How can an antibody grip a surface where hydrophobic side chains lie among charges of both signs? This largely helical site on a bacterial DUF5615 domain-containing protein poses that problem: a binder must cover the nonpolar groups without burying charges that have no partner.

Target sequence: MKLLLDQGLPRSTAILLRELGIDTIHIGEIGLSEAEDTEIIKMAREEGRVVVTLDADFHTLLALDEATFPSVIRIRIERLRAPALTELLLKVIDECEEELQQGAAVTIEPSRIRIRRLPLLPDV

Starting antibody Fv: VH: QVQLQESGPGLVKPSQTLSLTCSFSGFSDDLDSLYFGWIRQPSGKGLEWLAHIDEDDDTEYNPSLKSRLTISKDTSKNQVSLKITSVTAADTAVYFCARTLLAYTPLASWGQGTLVTVSS VL: DIQMTQSTSSLSASVGDRVTITCRASQSIDNRLNWYQQKPGKAVKLLIYWRSMLFSGVPSRFSGSGSGTDYTLTISSLQQEDFATYFCQQGYSTPPTFGQGTKLEIK

Computed backbone of the complex, before any changes:
Amino acid sequence: MKLLLDQGLPRSTAILLRELGIDTIHIGEIGLSEAEDTEIIKMAREEGRVVVTLDADFHTLLALDEATFPSVIRIRIERLRAPALTELLLKVIDECEEELQQGAAVTIEPSRIRIRRLPLLPDV
Amino acid sequence: QVQLQESGPGLVKPSQTLSLTCSFSGFSDDLDSLYFGWIRQPSGKGLEWLAHIDEDDDTEYNPSLKSRLTISKDTSKNQVSLKITSVTAADTAVYFCARTLLAYTPLASWGQGTLVTVSS
Amino acid sequence: DIQMTQSTSSLSASVGDRVTITCRASQSIDNRLNWYQQKPGKAVKLLIYWRSMLFSGVPSRFSGSGSGTDYTLTISSLQQEDFATYFCQQGYSTPPTFGQGTKLEIK
């Protein structure tokens, strides 16, 4: 599993995940912190990375294109520090790896994990 | 890469206090959070977790030893220390320090260990 | 405290063999099971965390499995450098506790 963390997430989470053996980059580590979301999606698709983000914009872009990749994890839990976010992402990987490898939009809420297979269709 | 090195007294008499120091290096400037634990292993025996200290200097101890243990960290000296009071022969072991990545476990980086013998 | 039991204290095997080491917890630990390798005179190495997650830099011949109370470490093709003692550890509750170890000897 390869991850790409969006600008709103801590860089230290990428460092911790790499130490834990998960191929992870943060968008700021590769000089793309001001890249448009469409560029981020293209790079993630080409490299086989799952995008991790705090907002809904990636879901919207994937729905407009009827895209099957990349998979996206949207975090809707507030104020997570890097160790807690790292543990959360490890749990998501453990529970949802097959879906994420096949193309999925995953939303993480305080009480549940929601999984929608890509492509996203108009019944949002 | 994170590197850890234990140092200790080698020999301690019963009823005295055992003091151990772990020097650490190789941390990224992007990681201010440093979590450490102490583990011991009597000769030919299993491993026993002793103590943990987190980035805020909050501590946790093995309940069976809690009254005798003190862990501390001095980030300015890049050191973690452990004290064990009122030692007996049962405290003879190799002592390891280790860095953890997620709270108490996993113990991702270990020092090589330092032998402490408690003997009259 | 959660007791961890490695029922086999010693195993002998040849280079190229598939080796399985088992570990049992006294209660369910929700896959919070770590495996470590210890060689004489060397720092202990983390191999596997959370039952089946391969730690960075660990060869892919190491794998972990199990659930509930029963867990295994597997070495798919034993190499000469795999001679060591292997410990399991639960990270579910404090204090984190270790199995007594399984010594793997290479013939």

Residues are numbered sequentially along each chain, not by an antibody convention. All structures and binding outcomes here are computed, not measured. Each variant is made from the best design so far and compared with it.

## Variant 1: light-chain L54F

What is the expected binding outcome of light-chain L54F?

Prediction: Binding is likely comparable to that of the starting design, which is retained. Leucine and phenylalanine at this CDR-L2 position both only graze target Leu20 and Gly21, so the ring appears to have little to grip. Neighbouring light-chain Phe55 loses contact with target Leu20 at no evident cost.

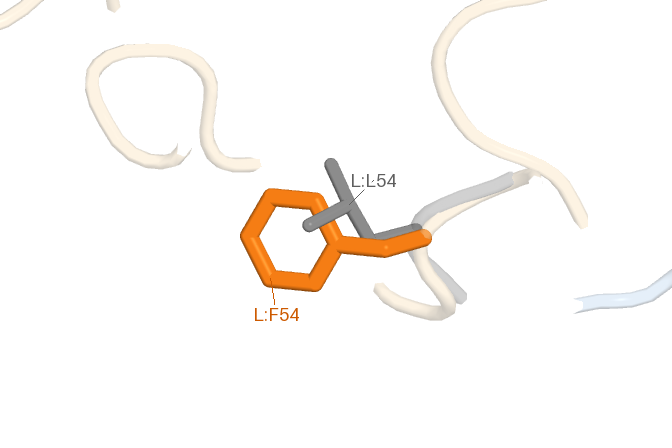
Light-chain L54F, with the old side chain gray and the new one orange; target residues, blue in close-ups, are too distant to appear here. In every panel, a dashed line is a polar contact in that particular model; a bond that most other predictions lack is treated as absent in the text.

## Variant 2: heavy-chain R99K

Does binding rise after heavy-chain R99K?

Prediction: No, it is expected to fall. Arg99 in CDR-H3 forms a salt bridge with target Glu19. Lysine keeps the charge, so arginine's reach or broad guanidinium group may matter, but the variant cannot be placed reliably enough to tell.

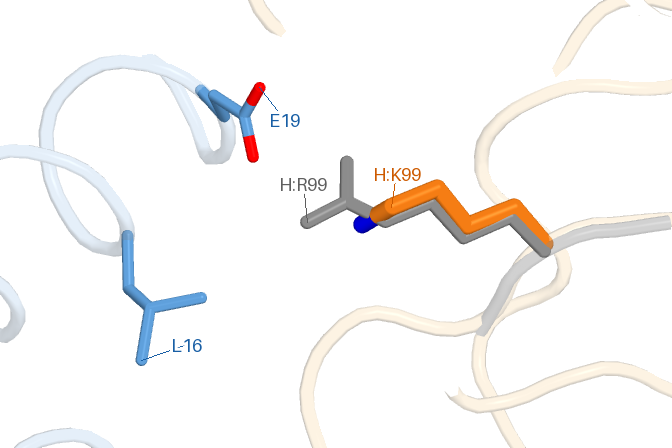
Heavy-chain R99K with target Leu16 and Glu19.

## Variant 3: heavy-chain L101W

How would heavy-chain L101W change engagement with the target?

Prediction: It greatly weakens modelled engagement. Leu101 in CDR-H3 rests against target Glu19 and Leu20. Tryptophan may be too bulky for that space, although no dependable structure emerges to show its contacts.

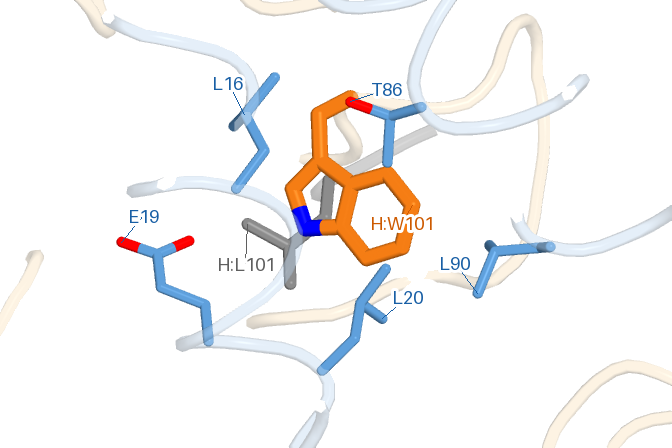
Heavy-chain L101W among target Leu16, Glu19, Leu20, Thr86 and Leu90.

## Variant 4: light-chain M53R

Does light-chain M53R compromise recognition of the target?

Prediction: No, predicted recognition improves, and the substitution is carried forward. Met53 in CDR-L2 simply lies against target Asp94. Arginine forms a salt bridge with that acid and also contacts target Leu90, plausibly a good use of its charged tip and long aliphatic stem. Elsewhere, light-chain Arg51 gives up its own bridge to Asp94, while heavy-chain Asp30 gains one to target Arg11.

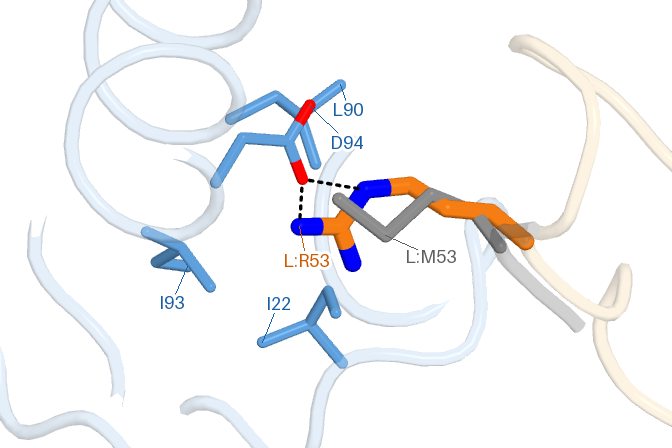
Light-chain M53R with target Ile22, Leu90, Ile93 and Asp94.

## Variant 5: heavy-chain L102R

How is heavy-chain L102R expected to compare with the best design so far?

Prediction: Binding is likely to be severely impaired. Leu102 in CDR-H3 sits against target Thr86 and Glu87. That acid could in principle pair with arginine, but the variant has no reliably modelled binding mode. The position may need a compact nonpolar shape more than a charge.

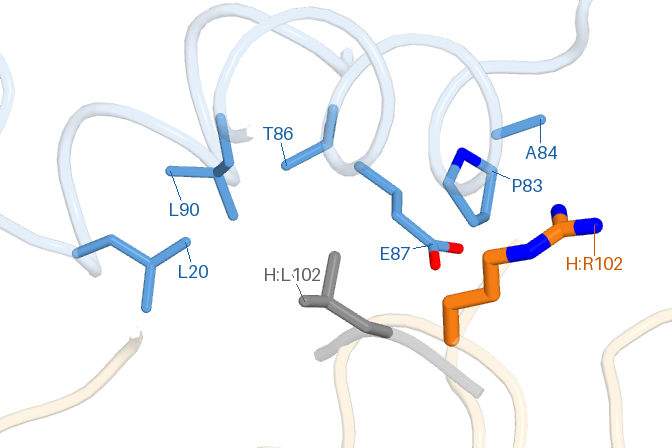
Heavy-chain L102R near target Leu20, Pro83, Thr86, Glu87 and Leu90.

## Variant 6: heavy-chain S33R

Does heavy-chain S33R increase binding?

Prediction: No, computed binding falls. Ser33 in CDR-H1 touches target Pro83, whereas arginine finds no consistent partner. Heavy-chain Asp30 also loses its salt bridge to target Arg11. These losses seem to outweigh the relief of a close approach between two positive residues, light-chain Arg32 and target Lys91.

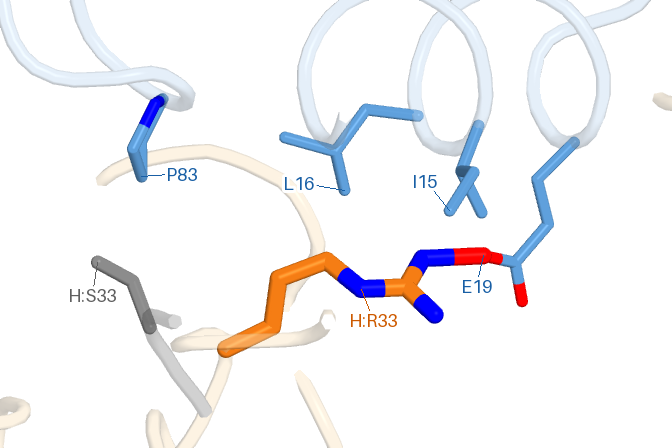
Heavy-chain S33R with target Ile15, Leu16, Glu19 and Pro83.

## Variant 7: heavy-chain L102K

What would heavy-chain L102K do to engagement?

Prediction: It is expected to weaken engagement sharply. Lysine replaces the leucine lying against target Thr86 and Glu87, and the resulting complex is too uncertain to interpret. As with arginine, the cost may come from forcing a long, charged side chain into a close-fitting space.

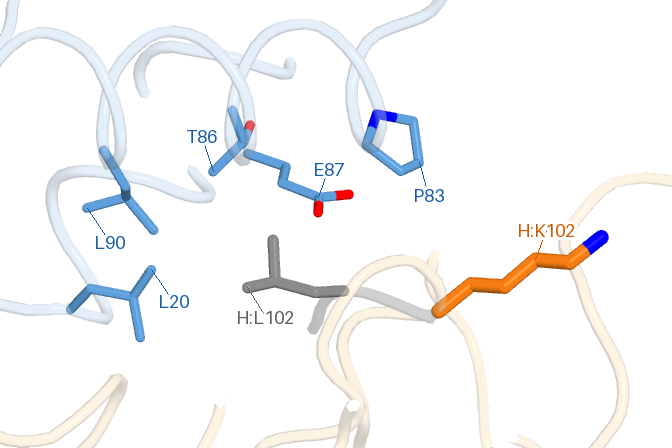
Heavy-chain L102K near target Leu20, Pro83, Thr86, Glu87 and Leu90.

## Variant 8: light-chain F55N

Is recognition compromised by light-chain F55N?

Prediction: Yes, predicted recognition is badly compromised. Phe55 in CDR-L2 lays its ring against target Glu19 and Leu20. Small, polar asparagine probably cannot replace that surface, though its own contacts cannot be modelled with confidence.

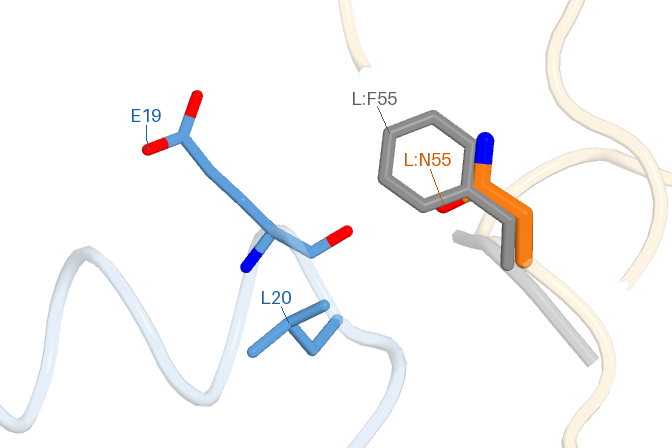
Light-chain F55N beside target Glu19 and Leu20.

## Variant 9: heavy-chain S33D

What binding outcome is expected from heavy-chain S33D?

Prediction: Binding is likely improved, and the substitution joins light-chain M53R in the best design so far. Aspartate keeps serine's contact with target Pro83 and adds a salt bridge to target Arg81. That nearby positive charge could also explain why arginine does poorly here. Around target Ser12, heavy-chain Leu31 gains a contact and heavy-chain Asp32 loses a hydrogen bond.

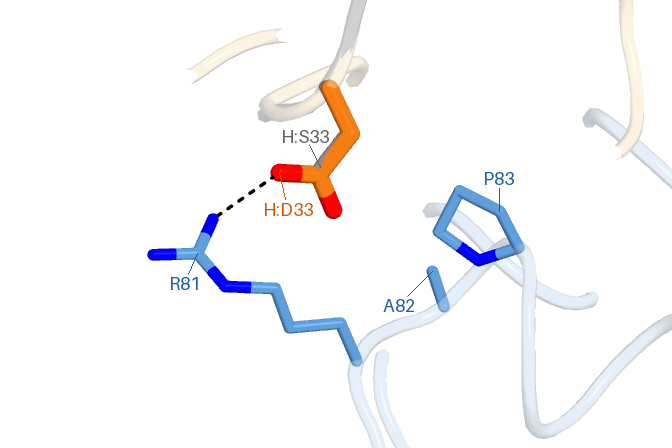
Heavy-chain S33D with target Arg81, Ala82 and Pro83.

## Variant 10: light-chain F55H

Does binding rise after light-chain F55H?

Prediction: No, computed binding falls steeply. Histidine trades phenylalanine's packing against target Glu19 for a hydrogen bond to that residue's backbone. Together with the asparagine result, this suggests that a hydrophobic ring is worth more here than a polar contact.

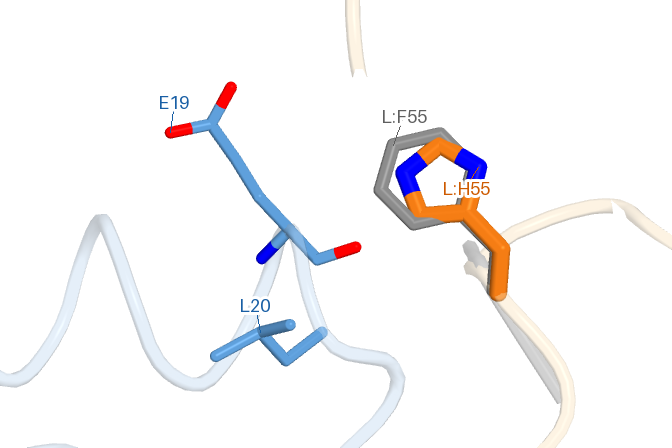
Light-chain F55H beside target Glu19 and Leu20.

## Variant 11: light-chain Y49M

How would light-chain Y49M change engagement?

Prediction: Modelled engagement becomes much weaker. Tyr49, a framework residue, both leans on target Leu20 and hydrogen-bonds to its backbone. Methionine keeps the nonpolar contact but loses the bond, and a new contact between heavy-chain Leu102 and target Pro83 does not compensate. Tyrosine's hydroxyl, its rigid ring or both may be needed.

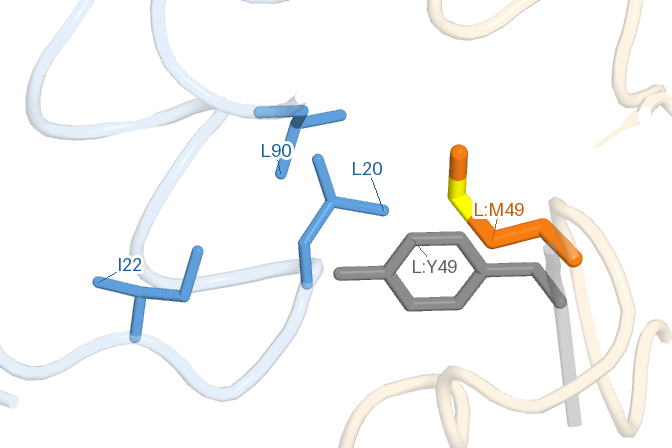
Light-chain Y49M with target Leu20, Ile22 and Leu90.

## Variant 12: heavy-chain P106L

Does heavy-chain P106L compromise recognition?

Prediction: No, recognition is expected to improve, and this substitution is also kept. Proline and leucine at this CDR-H3 position both merely brush target Leu20, so direct contact does not explain the gain. Removing proline's backbone constraint may let the interface settle differently.

Heavy-chain Leu102 shifts from target Thr86 to Leu90, while light-chain Trp50 and Phe55 gain contacts with target Asp94 and Leu20, respectively. Heavy-chain Leu101 loses touch with target Glu19, as does light-chain Arg53 with target Leu90.

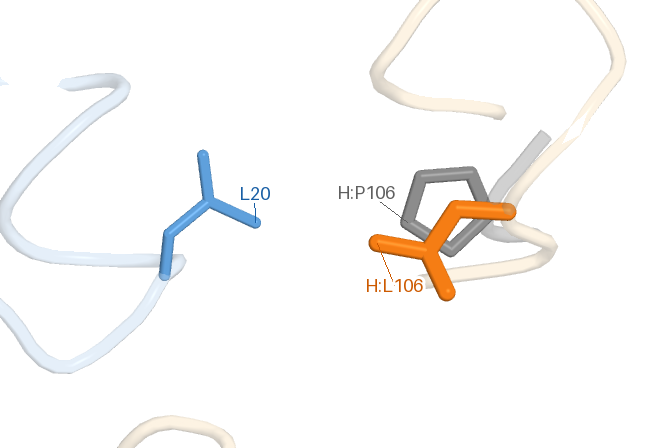
Heavy-chain P106L with target Leu20.

## Variant 13: heavy-chain D30Y

How is heavy-chain D30Y expected to compare with the best design so far?

Prediction: Binding is likely comparable, so aspartate stays. Asp30 in CDR-H1 contacts target Ile15. Tyrosine preserves this and adds packing and a hydrogen bond with target Arg11, a reminder that extra contacts need not raise predicted affinity.

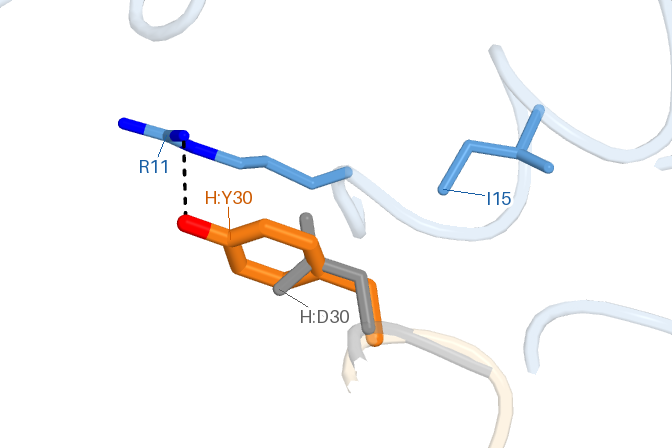
Heavy-chain D30Y beside target Arg11 and Ile15.

## Variant 14: heavy-chain L102T

Does heavy-chain L102T increase binding?

Prediction: No, predicted binding drops sharply. Leu102 now meets target Glu87 and Leu90, while the shorter threonine meets Thr86 and Glu87 instead. Light-chain Trp50 loses contact with target Asp94, and a renewed salt bridge from heavy-chain Asp30 to target Arg11 does not rescue the variant. Loss of leucine's hydrophobic fit would account for threonine, lysine and arginine alike.

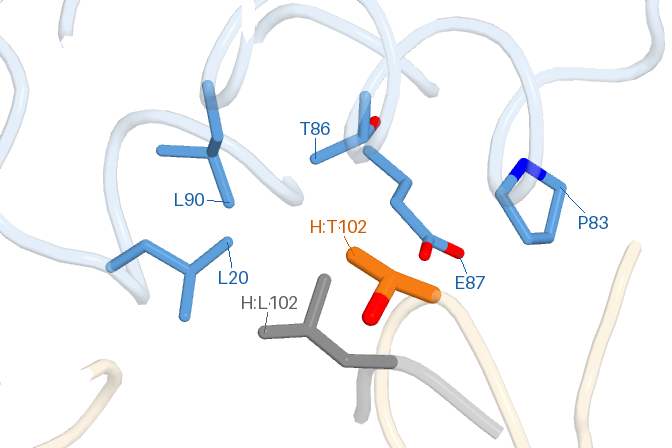
Heavy-chain L102T near target Leu20, Pro83, Thr86, Glu87 and Leu90.

## Variant 15: light-chain L54R

What would light-chain L54R do to engagement?

Prediction: It leaves modelled engagement about the same and is not adopted. Like leucine and phenylalanine, arginine only skims target Leu20 and Gly21. Tolerance of such different side chains suggests that this position contributes little directly.

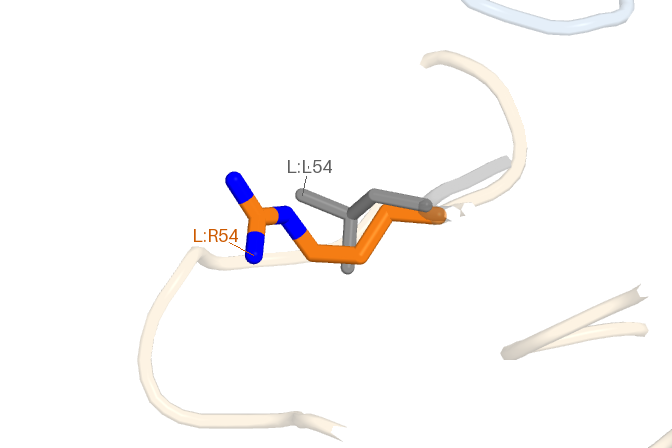
Light-chain L54R, with no target residue near enough to be shown.

## Variant 16: light-chain R53N

Is recognition compromised by light-chain R53N?

Prediction: Yes, recognition is expected to suffer. Arginine's salt bridge to target Asp94 disappears, and the shorter, neutral asparagine makes no lasting contact in its place. Light-chain Trp50 also parts from Asp94, although light-chain Tyr49 gains contact with target Leu90.

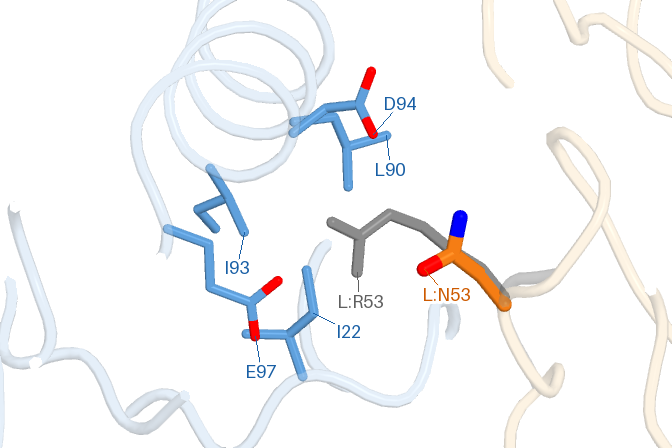
Light-chain R53N with target Ile22, Leu90, Ile93, Asp94 and Glu97.

## Variant 17: light-chain R53T

What is the expected binding outcome of light-chain R53T?

Prediction: Binding is likely to be greatly impaired, so arginine stays. Threonine loses the salt bridge to target Asp94 and only grazes target Leu20, while heavy-chain Glu55 loses its packing against target Arg81. Methionine, asparagine and threonine all lack the positive charge that appears to favor arginine, but the contacts do not clearly explain why threonine costs so much.

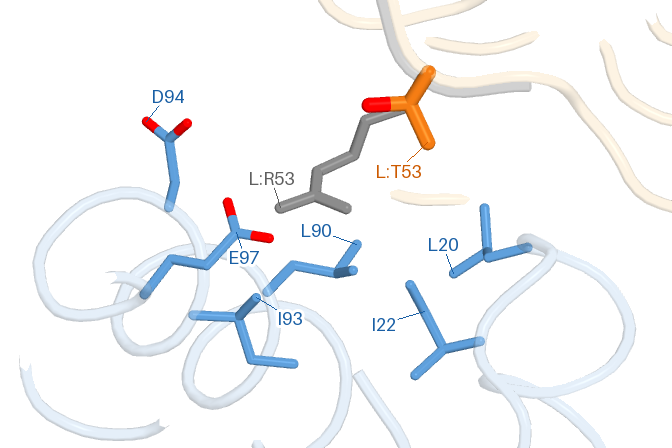
Light-chain R53T with target Leu20, Ile22, Leu90, Ile93, Asp94 and Glu97.

## The resulting design

The best design overall combines heavy-chain S33D/P106L with light-chain M53R. It is predicted to bind far better than the starting design, and its interface is modelled with confidence.

Final sequence: VH: QVQLQESGPGLVKPSQTLSLTCSFSGFSDDLDDLYFGWIRQPSGKGLEWLAHIDEDDDTEYNPSLKSRLTISKDTSKNQVSLKITSVTAADTAVYFCARTLLAYTLLASWGQGTLVTVSS VL: DIQMTQSTSSLSASVGDRVTITCRASQSIDNRLNWYQQKPGKAVKLLIYWRSRLFSGVPSRFSGSGSGTDYTLTISSLQQEDFATYFCQQGYSTPPTFGQGTKLEIK

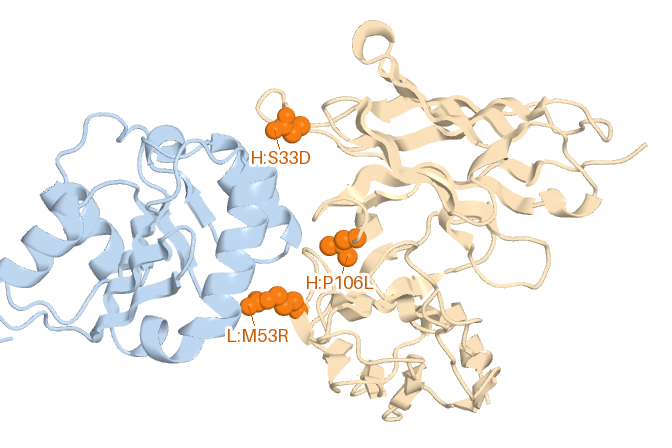
The whole final complex, with the target pale blue, the binder pale orange, and the side chains of heavy-chain S33D/P106L and light-chain M53R as orange spheres.

## What this target wants from a binder

The predictions favor a closely fitted hydrophobic centre over target Leu20 and Leu90, with leucines at heavy-chain 101 and 102, phenylalanine at light-chain 55 and a hydrogen-bonding tyrosine at light-chain 49. Light-chain Trp50 also covers this region, though it is untested. Leucine is preferred to proline at heavy-chain 106, probably through an indirect effect.

Around that centre, they favor complementary charges: arginine at heavy-chain 99 for target Glu19, and arginine at light-chain 53 for target Asp94. Acidic residues face target Arg81, which pairs with the untested heavy-chain Glu55 and Asp56. Aspartate is also favored nearby at heavy-chain 33, although in the final model it retains only its contact with target Pro83.

Light-chain 54 and heavy-chain 30 tolerate the replacements tried. The predictions argue against extra bulk at heavy-chain 101, charged or polar side chains at heavy-chain 102, polar ones at light-chain 55, methionine at light-chain 49, arginine at heavy-chain 33, and exchanging either salt-bridging arginine for a shorter side chain.